# Side-chain replacements in a minibinder against an M28 peptidase domain

This site on the Peptidase M28 domain-containing protein from Colwelliaceae is built mostly from loops, in which acidic and basic side chains lie among aromatic rings. A binder has to cover those rings while finding partners for the charged groups it shields from water.

Target sequence: MKYFHRSVLPCLLSSSLLLVTSCSLSSEQAKTDNNETAAYTYLKELVSPTEGIGAREAGTIKEQQTARYIKTKFEKFGYRVTEQNFSYNSRKMVGESKNIIAEFGDVTKPTIILGAHYDSTAMKTGSMGATDNGAGVAAMLAIAQALTTKMPNNYSIRFIAFGAEEIGLQGSNYYVNDLLTHNKLDNIAAMINFDTIAGGDKVYVHSAHTQAYDDCKSETYNSDTFMRNALLKASIKVLGEQNKYVIHPDYEGYPEGVTGSWSDHASFACAGIPIAYVESTNFSINGQNGFDGYSQSTAKKLWTCYDKKNSTACDNKAEKNWGNIWHTQFDRLDKLDEIFPGRVKQQLNNNVEVLIELLADPDKYLPAK

Starting minibinder, 67 residues: MAKTKTTNLEVSKEAVKGFSRSEAYEFLSEVLGDDNPGLIARFVFMFFRAKDNVKDGIVRSRFVQPV

Predicted complex (target, then binder):
Amino acid sequence: MKYFHRSVLPCLLSSSLLLVTSCSLSSEQAKTDNNETAAYTYLKELVSPTEGIGAREAGTIKEQQTARYIKTKFEKFGYRVTEQNFSYNSRKMVGESKNIIAEFGDVTKPTIILGAHYDSTAMKTGSMGATDNGAGVAAMLAIAQALTTKMPNNYSIRFIAFGAEEIGLQGSNYYVNDLLTHNKLDNIAAMINFDTIAGGDKVYVHSAHTQAYDDCKSETYNSDTFMRNALLKASIKVLGEQNKYVIHPDYEGYPEGVTGSWSDHASFACAGIPIAYVESTNFSINGQNGFDGYSQSTAKKLWTCYDKKNSTACDNKAEKNWGNIWHTQFDRLDKLDEIFPGRVKQQLNNNVEVLIELLADPDKYLPAK
Amino acid sequence: MAKTKTTNLEVSKEAVKGFSRSEAYEFLSEVLGDDNPGLIARFVFMFFRAKDNVKDGIVRSRFVQPV
Repeated sequence: MKYFHRSVLPCLLSSSLLLVTSCSLSSEQAKTDNNETAAYTYLKELVSPTEGIGAREAGTIKEQQTARYIKTKFEKFGYRVTEQNFSYNSRKMVGESKNIIAEFGDVTKPTIILGAHYDSTAMKTGSMGATDNGAGVAAMLAIAQALTTKMPNNYSIRFIAFGAEEIGLQGSNYYVNDLLTHNKLDNIAAMINFDTIAGGDKVYVHSAHTQAYDDCKSETYNSDTFMRNALLKASIKVLGEQNKYVIHPDYEGYPEGVTGSWSDHASFACAGIPIAYVESTNFSINGQNGFDGYSQSTAKKLWTCYDKKNSTACDNKAEKNWGNIWHTQFDRLDKLDEIFPGRVKQQLNNNVEVLIELLADPDKYLPAK
Repeated sequence: MAKTKTTNLEVSKEAVKGFSRSEAYEFLSEVLGDDNPGLIARFVFMFFRAKDNVKDGIVRSRFVQPV
């Protein structure tokens, strides 16, 4: 990767110096007003119904188109891509999907996985799956692109786009079961899950629950927090203390900083792999004894009525929206840009920068060994 | 003035084993007869809280909906 950062050398100098060497490129002038990142470009190509793919529901041609898009991007970046095909028989759907697995360079080192599901759901509501989970895939592609010139010496980095997550974690379950069946678990150091990493008021990083998930054997379950803690440290370095990733406080059923079994990290934790999960939401709303349930934002357009004094709905018997984005009509770029000018782009860029910092030198942030 | 419907849901933990957020969403939308996405998303979290903390094999949830 080539970048340059020029100090402010004006292109206009005195007539004598201009003739010799007086003009230099100012990188600050080039980037201030039109700062679209690679990740945001990929996000538009994934989720825009007019300029890109749009909704990518499991079992549809658009899901298949998305898998090809992701494979082609990884190949263009220089990755070796494996297409892992699988069949599923979920509660209401039978079909086929695939995981896209990207690897680079020497794969014999301890492996850190970054995963994101690429299917979407709730198209009937108007959702284009922009944050859930176009954002996760877009960020993963941008990270993979940047990392080809910054690969760490002591780790292998593996990127996985999971298919059919929205119909029962089918892709991640298949991937982990394949590792188990072929006895390939022992070199996986950790897994990082990106799911819905933009849109909410804050960006959280979570670790696995302290108790094994219902579907796990407790004797093989891993609840180590070191990957969550490494991401927190990297976020402080990159974003500063004011904008670091957030650790949610303890609340009913969920000790500090832990997450449930509802996304692709679950199978990894069950198989003994330390996990982290990055999510954009707002647990400050949900932190008052759980009266609000789950809400991602206090933004007025996402509520019938939000009571700021009590951090909840004005009337919980009349509230229809509860500040939520994923699976709703609000999970589209046009709606999100209207509600939150610039938020999705900024959060996407922040997540990309944090992951590049961590994955370029994981030993800087992980515990010794 | 605000009219509501209360549903007391009981389901075996086994019957909902391995649900994703999307499976829970579709399940709750069907059971509650409501397609309001913001409300159903909130109920999904309440359902998972009940499911994750069940001790007797039965997931019990109480949902109050505007009508």

All structures and outcomes here come from computer prediction, not from an assay.

The binder meets the target mainly through two helices and the loops leading into them. Each trial alters the current lead, which is at first the starting design, and every replacement is in the binder.

Trial 1. Together, S22->N and E23->K in the first helix rank worse. In the current lead, S22 hydrogen bonds to target E166 and H327, while E23 forms a salt bridge with target R91. The variant has no reliable predicted placement. Lysine may repel R91 and asparagine may crowd its neighbours, but the two effects cannot be separated. Neither replacement is kept.

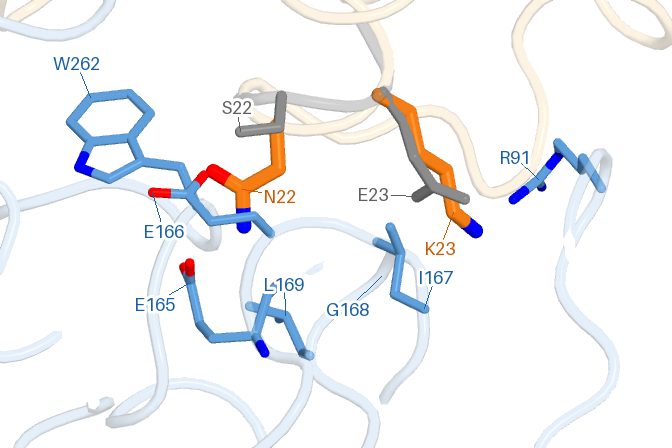
S22->N and E23->K, laid onto the earlier pose near target R91, E166 and I167, with old side chains gray, new ones orange and target residues blue. Only one of the repeated predictions is pictured each time, with dashes for its possible hydrogen bonds; only those that persist from model to model count as bonds in the text.

Trial 2. G18->K, in the loop before the first helix, is expected to hurt. The glycine backbone hydrogen bonds to target D215, and with lysine the binder's position becomes uncertain. A positive charge beside an aspartate looks attractive, but this loop may need glycine's small size or backbone freedom. Glycine stays.

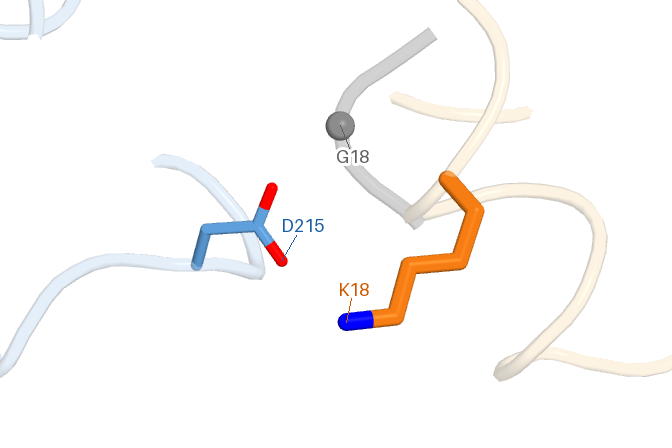
G18->K beside target D215.

Trial 3. P66->Q, in the second strand, leaves the ranking about where it was. Proline and glutamine both rest against target K317, which suggests that this contact does not depend on the proline ring. The current lead is unchanged.

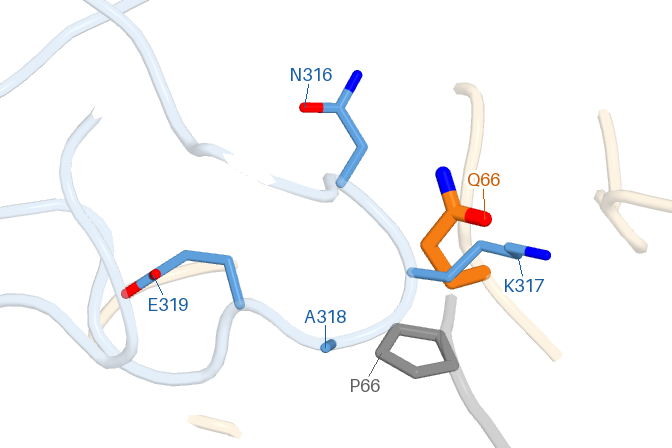
P66->Q with target N316, K317, A318 and E319.

Trial 4. With G38->N, near the start of the second helix, the design is predicted to bind worse. The backbone of G38 hydrogen bonds to target N324, and the variant yields no dependable model of the complex. Such a close backbone approach probably leaves little room for a side chain, and the replacement is dropped.

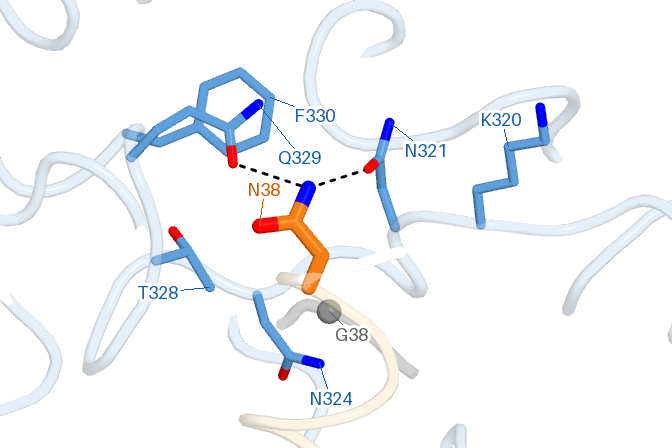
G38->N near target K320, N324 and T328.

Trial 5. Y25->F in the first helix, with M46->Q in the second, ranks far better. Y25 lies against target H327, whereas F25 reaches target W326 as well. Position 46 only grazes the target, at G293 before and F291 after. Elsewhere, binder R21, R42 and D52 gain backbone hydrogen bonds to target W262, Y294 and Q211, respectively. Removing the hydroxyl may let the ring settle into the aromatic patch, although neither replacement is tested alone. Both enter the current lead.

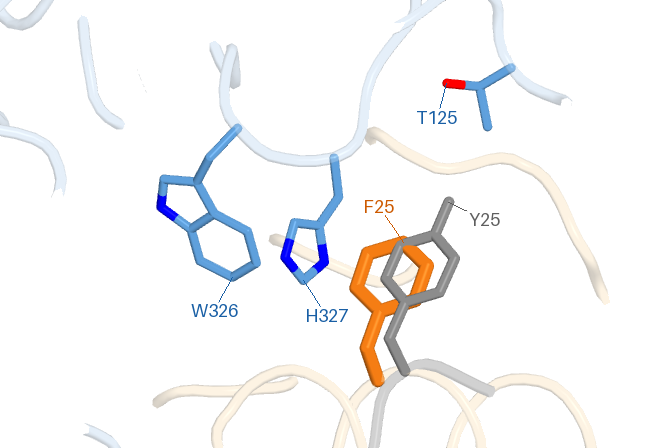
Y25->F with target T125, W326 and H327.

Trial 6. R21->M, in the first helix, is predicted to bind far worse. Arginine forms salt bridges with target D132 and D195, hydrogen bonds to T196 and the W262 backbone, and lies against W262 and W326. Methionine retains only the packing against W262, and binder N36, R42 and D52 also lose contacts. This pocket appears to need both parts of arginine: a long stem for the rings and a positive tip for the acids. R21 remains.

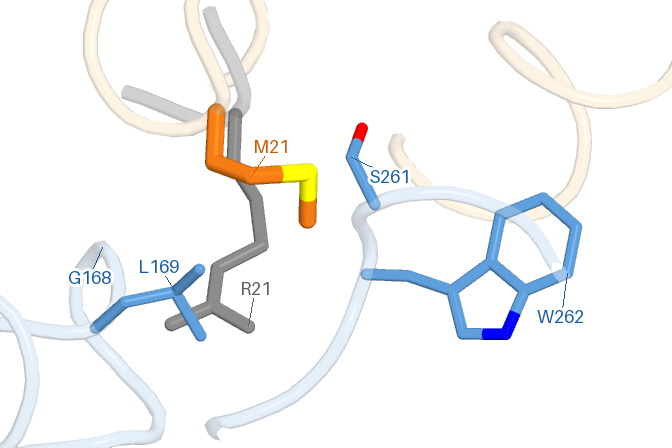
R21->M, with the old binder laid onto the new pose, near target L169, S261 and W262.

Trial 7. G18->L ranks far worse and is set aside. The current lead has the backbone hydrogen bond from G18 to target D215, while the variant cannot be placed with confidence. Since a charged and a nonpolar side chain both fare poorly here, bulk or backbone geometry is a likelier cause than charge.

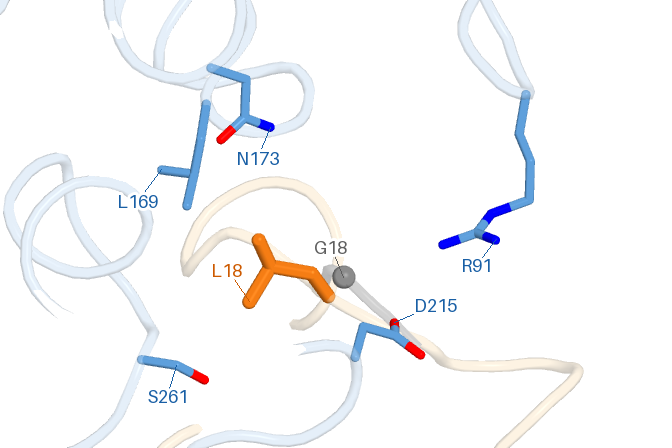
G18->L among target R91, L169, D215 and S261.

Trial 8. The pair F25->Q and P37->H is expected to hurt. Q25 hydrogen bonds to target H327 but gives up the contact with target W326. At the start of the second helix, P37 touches target T125 and T328; H37 keeps T125 and bonds to the H327 backbone. Other hydrogen bonds shift, including loss of the one from binder R42 to target Y294. The new polar contacts may not repay the lost packing, though either replacement could be responsible. Neither is carried forward.

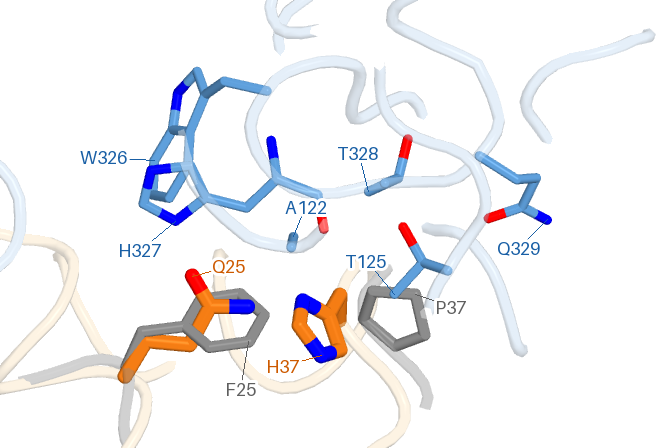
F25->Q and P37->H with target T125, W326, H327 and T328.

Trial 9. Reversing a charge in the second helix, R42->E ranks far worse. Arginine hydrogen bonds to the backbone of target D292 and Y294 and nestles against G293 and W322. Glutamate gives no trustworthy arrangement of the complex. It is shorter and would bring negative charge near D292, both plausible reasons for the decline. The current lead keeps R42.

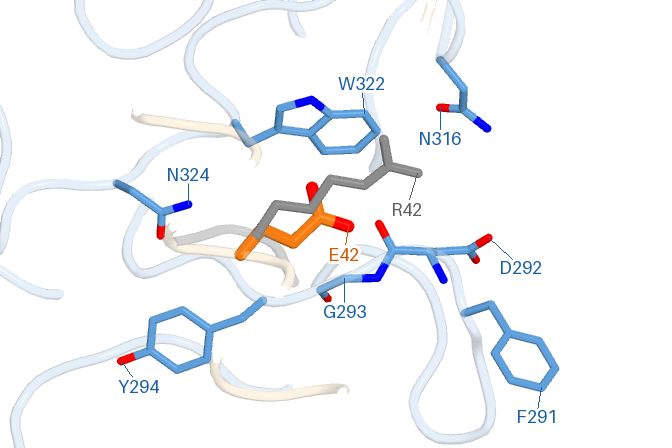
R42->E, laid onto the earlier pose near target D292, G293, Y294 and W322.

Trial 10. F19->P, in the loop before the first helix, is expected to hurt greatly. The phenyl ring lies against target R91, a pairing that can offer cation–π attraction. Proline removes that ring and restricts the backbone, and either change may explain why the variant has no convincing placement. F19 is retained.

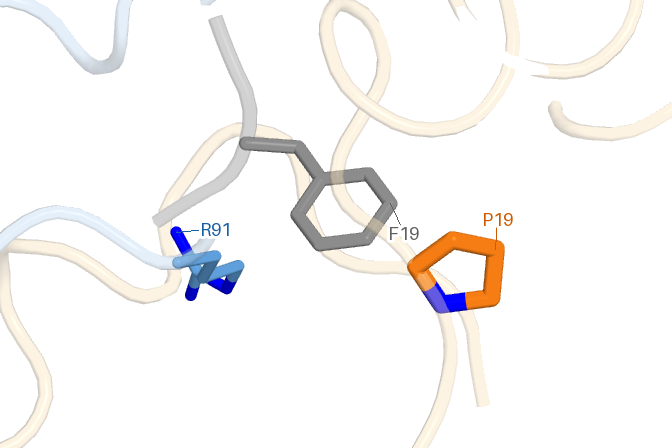
F19->P, laid onto the earlier pose beside target R91.

Trial 11. S22->G is predicted to bind far better. Serine hydrogen bonds to target E166 and H327, whereas glycine bonds to E166 through its backbone. Nearby, binder S20 gains hydrogen bonds to the backbone of target E165 and E166, while binder R49 loses contact with target E252. Removing the side chain may let the helix sit closer, which would also fit the result with the larger asparagine in trial 1. G22 joins the current lead.

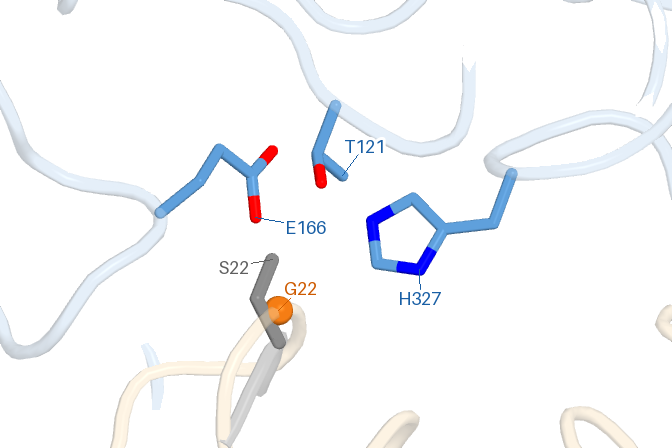
S22->G with target T121, E166 and H327.

Trial 12. K51->R, in the second helix, is expected to help. Lysine forms a salt bridge with target D215, yet arginine merely brushes target S261, so the local contacts do not explain the gain. Elsewhere, binder K17 now pairs with D215 and binder D34 with target K124, while binder G18 and S20 lose bonds to target D215 and E165. The benefit may come from this rearrangement. R51 is carried forward.

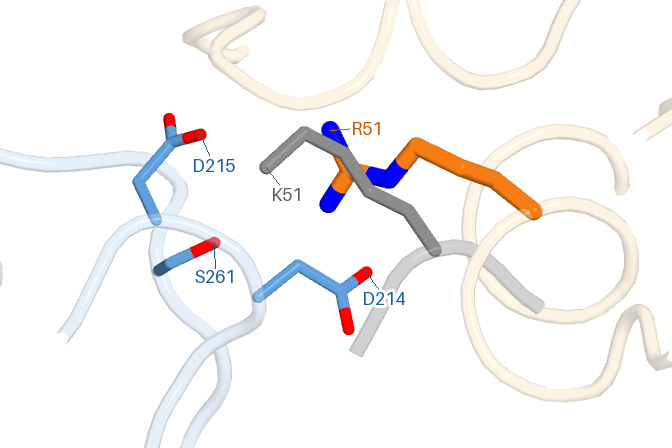
K51->R near target D214, D215 and S261.

Trial 13. Repeated on the updated current lead, R42->E again ranks far worse. Arginine still bonds to the backbone of target D292 and contacts G293 and W322, and the variant's position is again unresolved. The intervening replacements do not seem to make R42 dispensable, and it stays.

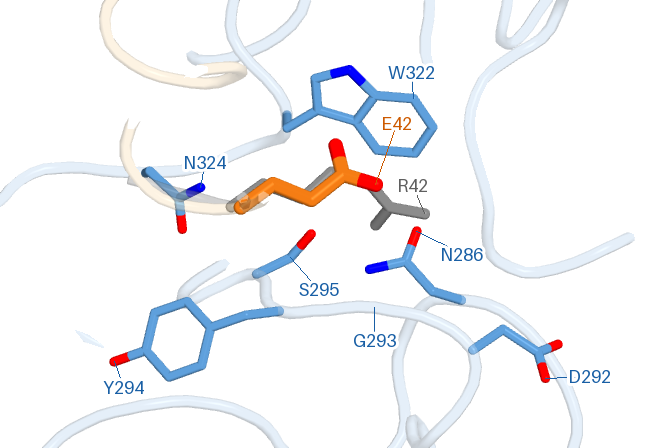
R42->E, laid onto the earlier pose among target N286, D292, G293 and W322.

Trial 14. F27->N, in the first helix, makes little difference to the ranking. Phenylalanine only skims target R91, and asparagine has similarly slight contact with target K92. So marginal a position probably tolerates very different side chains. The replacement is not adopted.

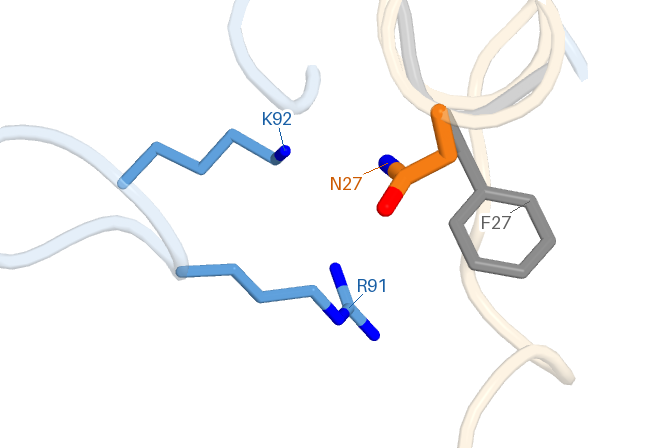
F27->N beside target R91 and K92.

The best design overall carries S22->G, Y25->F, M46->Q and K51->R. It ranks far better than the start, and its interface is predicted with confidence.

Final sequence: MAKTKTTNLEVSKEAVKGFSRGEAFEFLSEVLGDDNPGLIARFVFQFFRARDNVKDGIVRSRFVQPV

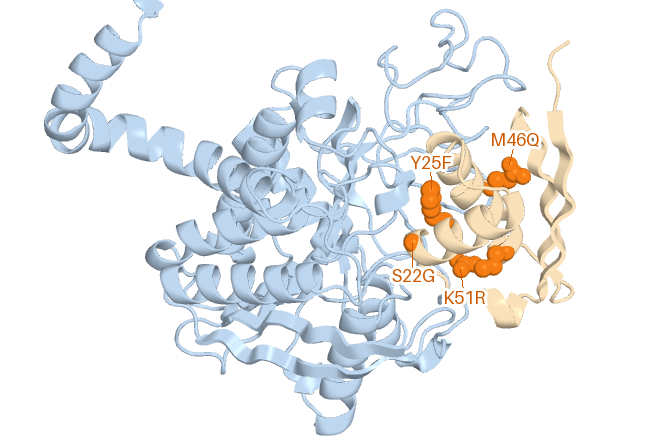
The whole final complex, with the target pale blue, the binder pale orange and side chains that differ from the start as orange spheres.

Against this target, the predictions favor two arginine anchors on the binder: R21, reaching target D132 and D195, and R42, at target D292 and W322. They also favor aromatic cover, with binder F19 on target R91 and binder F25 on target H327, although position 25 is only ever changed alongside another. Binder V44, F45 and F48 cover target W262 and W326 in the model but are untested. Glycine is preferred at binder positions 18, 22 and 38, where the backbone approaches the target. Arginine outranks lysine at 51, perhaps indirectly, while 27 and 66 tolerate the polar replacements tried.

The predictions argue against adding bulk at those glycines, putting proline at 19, or removing or reversing the charge of an anchor. They also suggest caution in trading nonpolar packing at 25 and 37 for hydrogen bonds.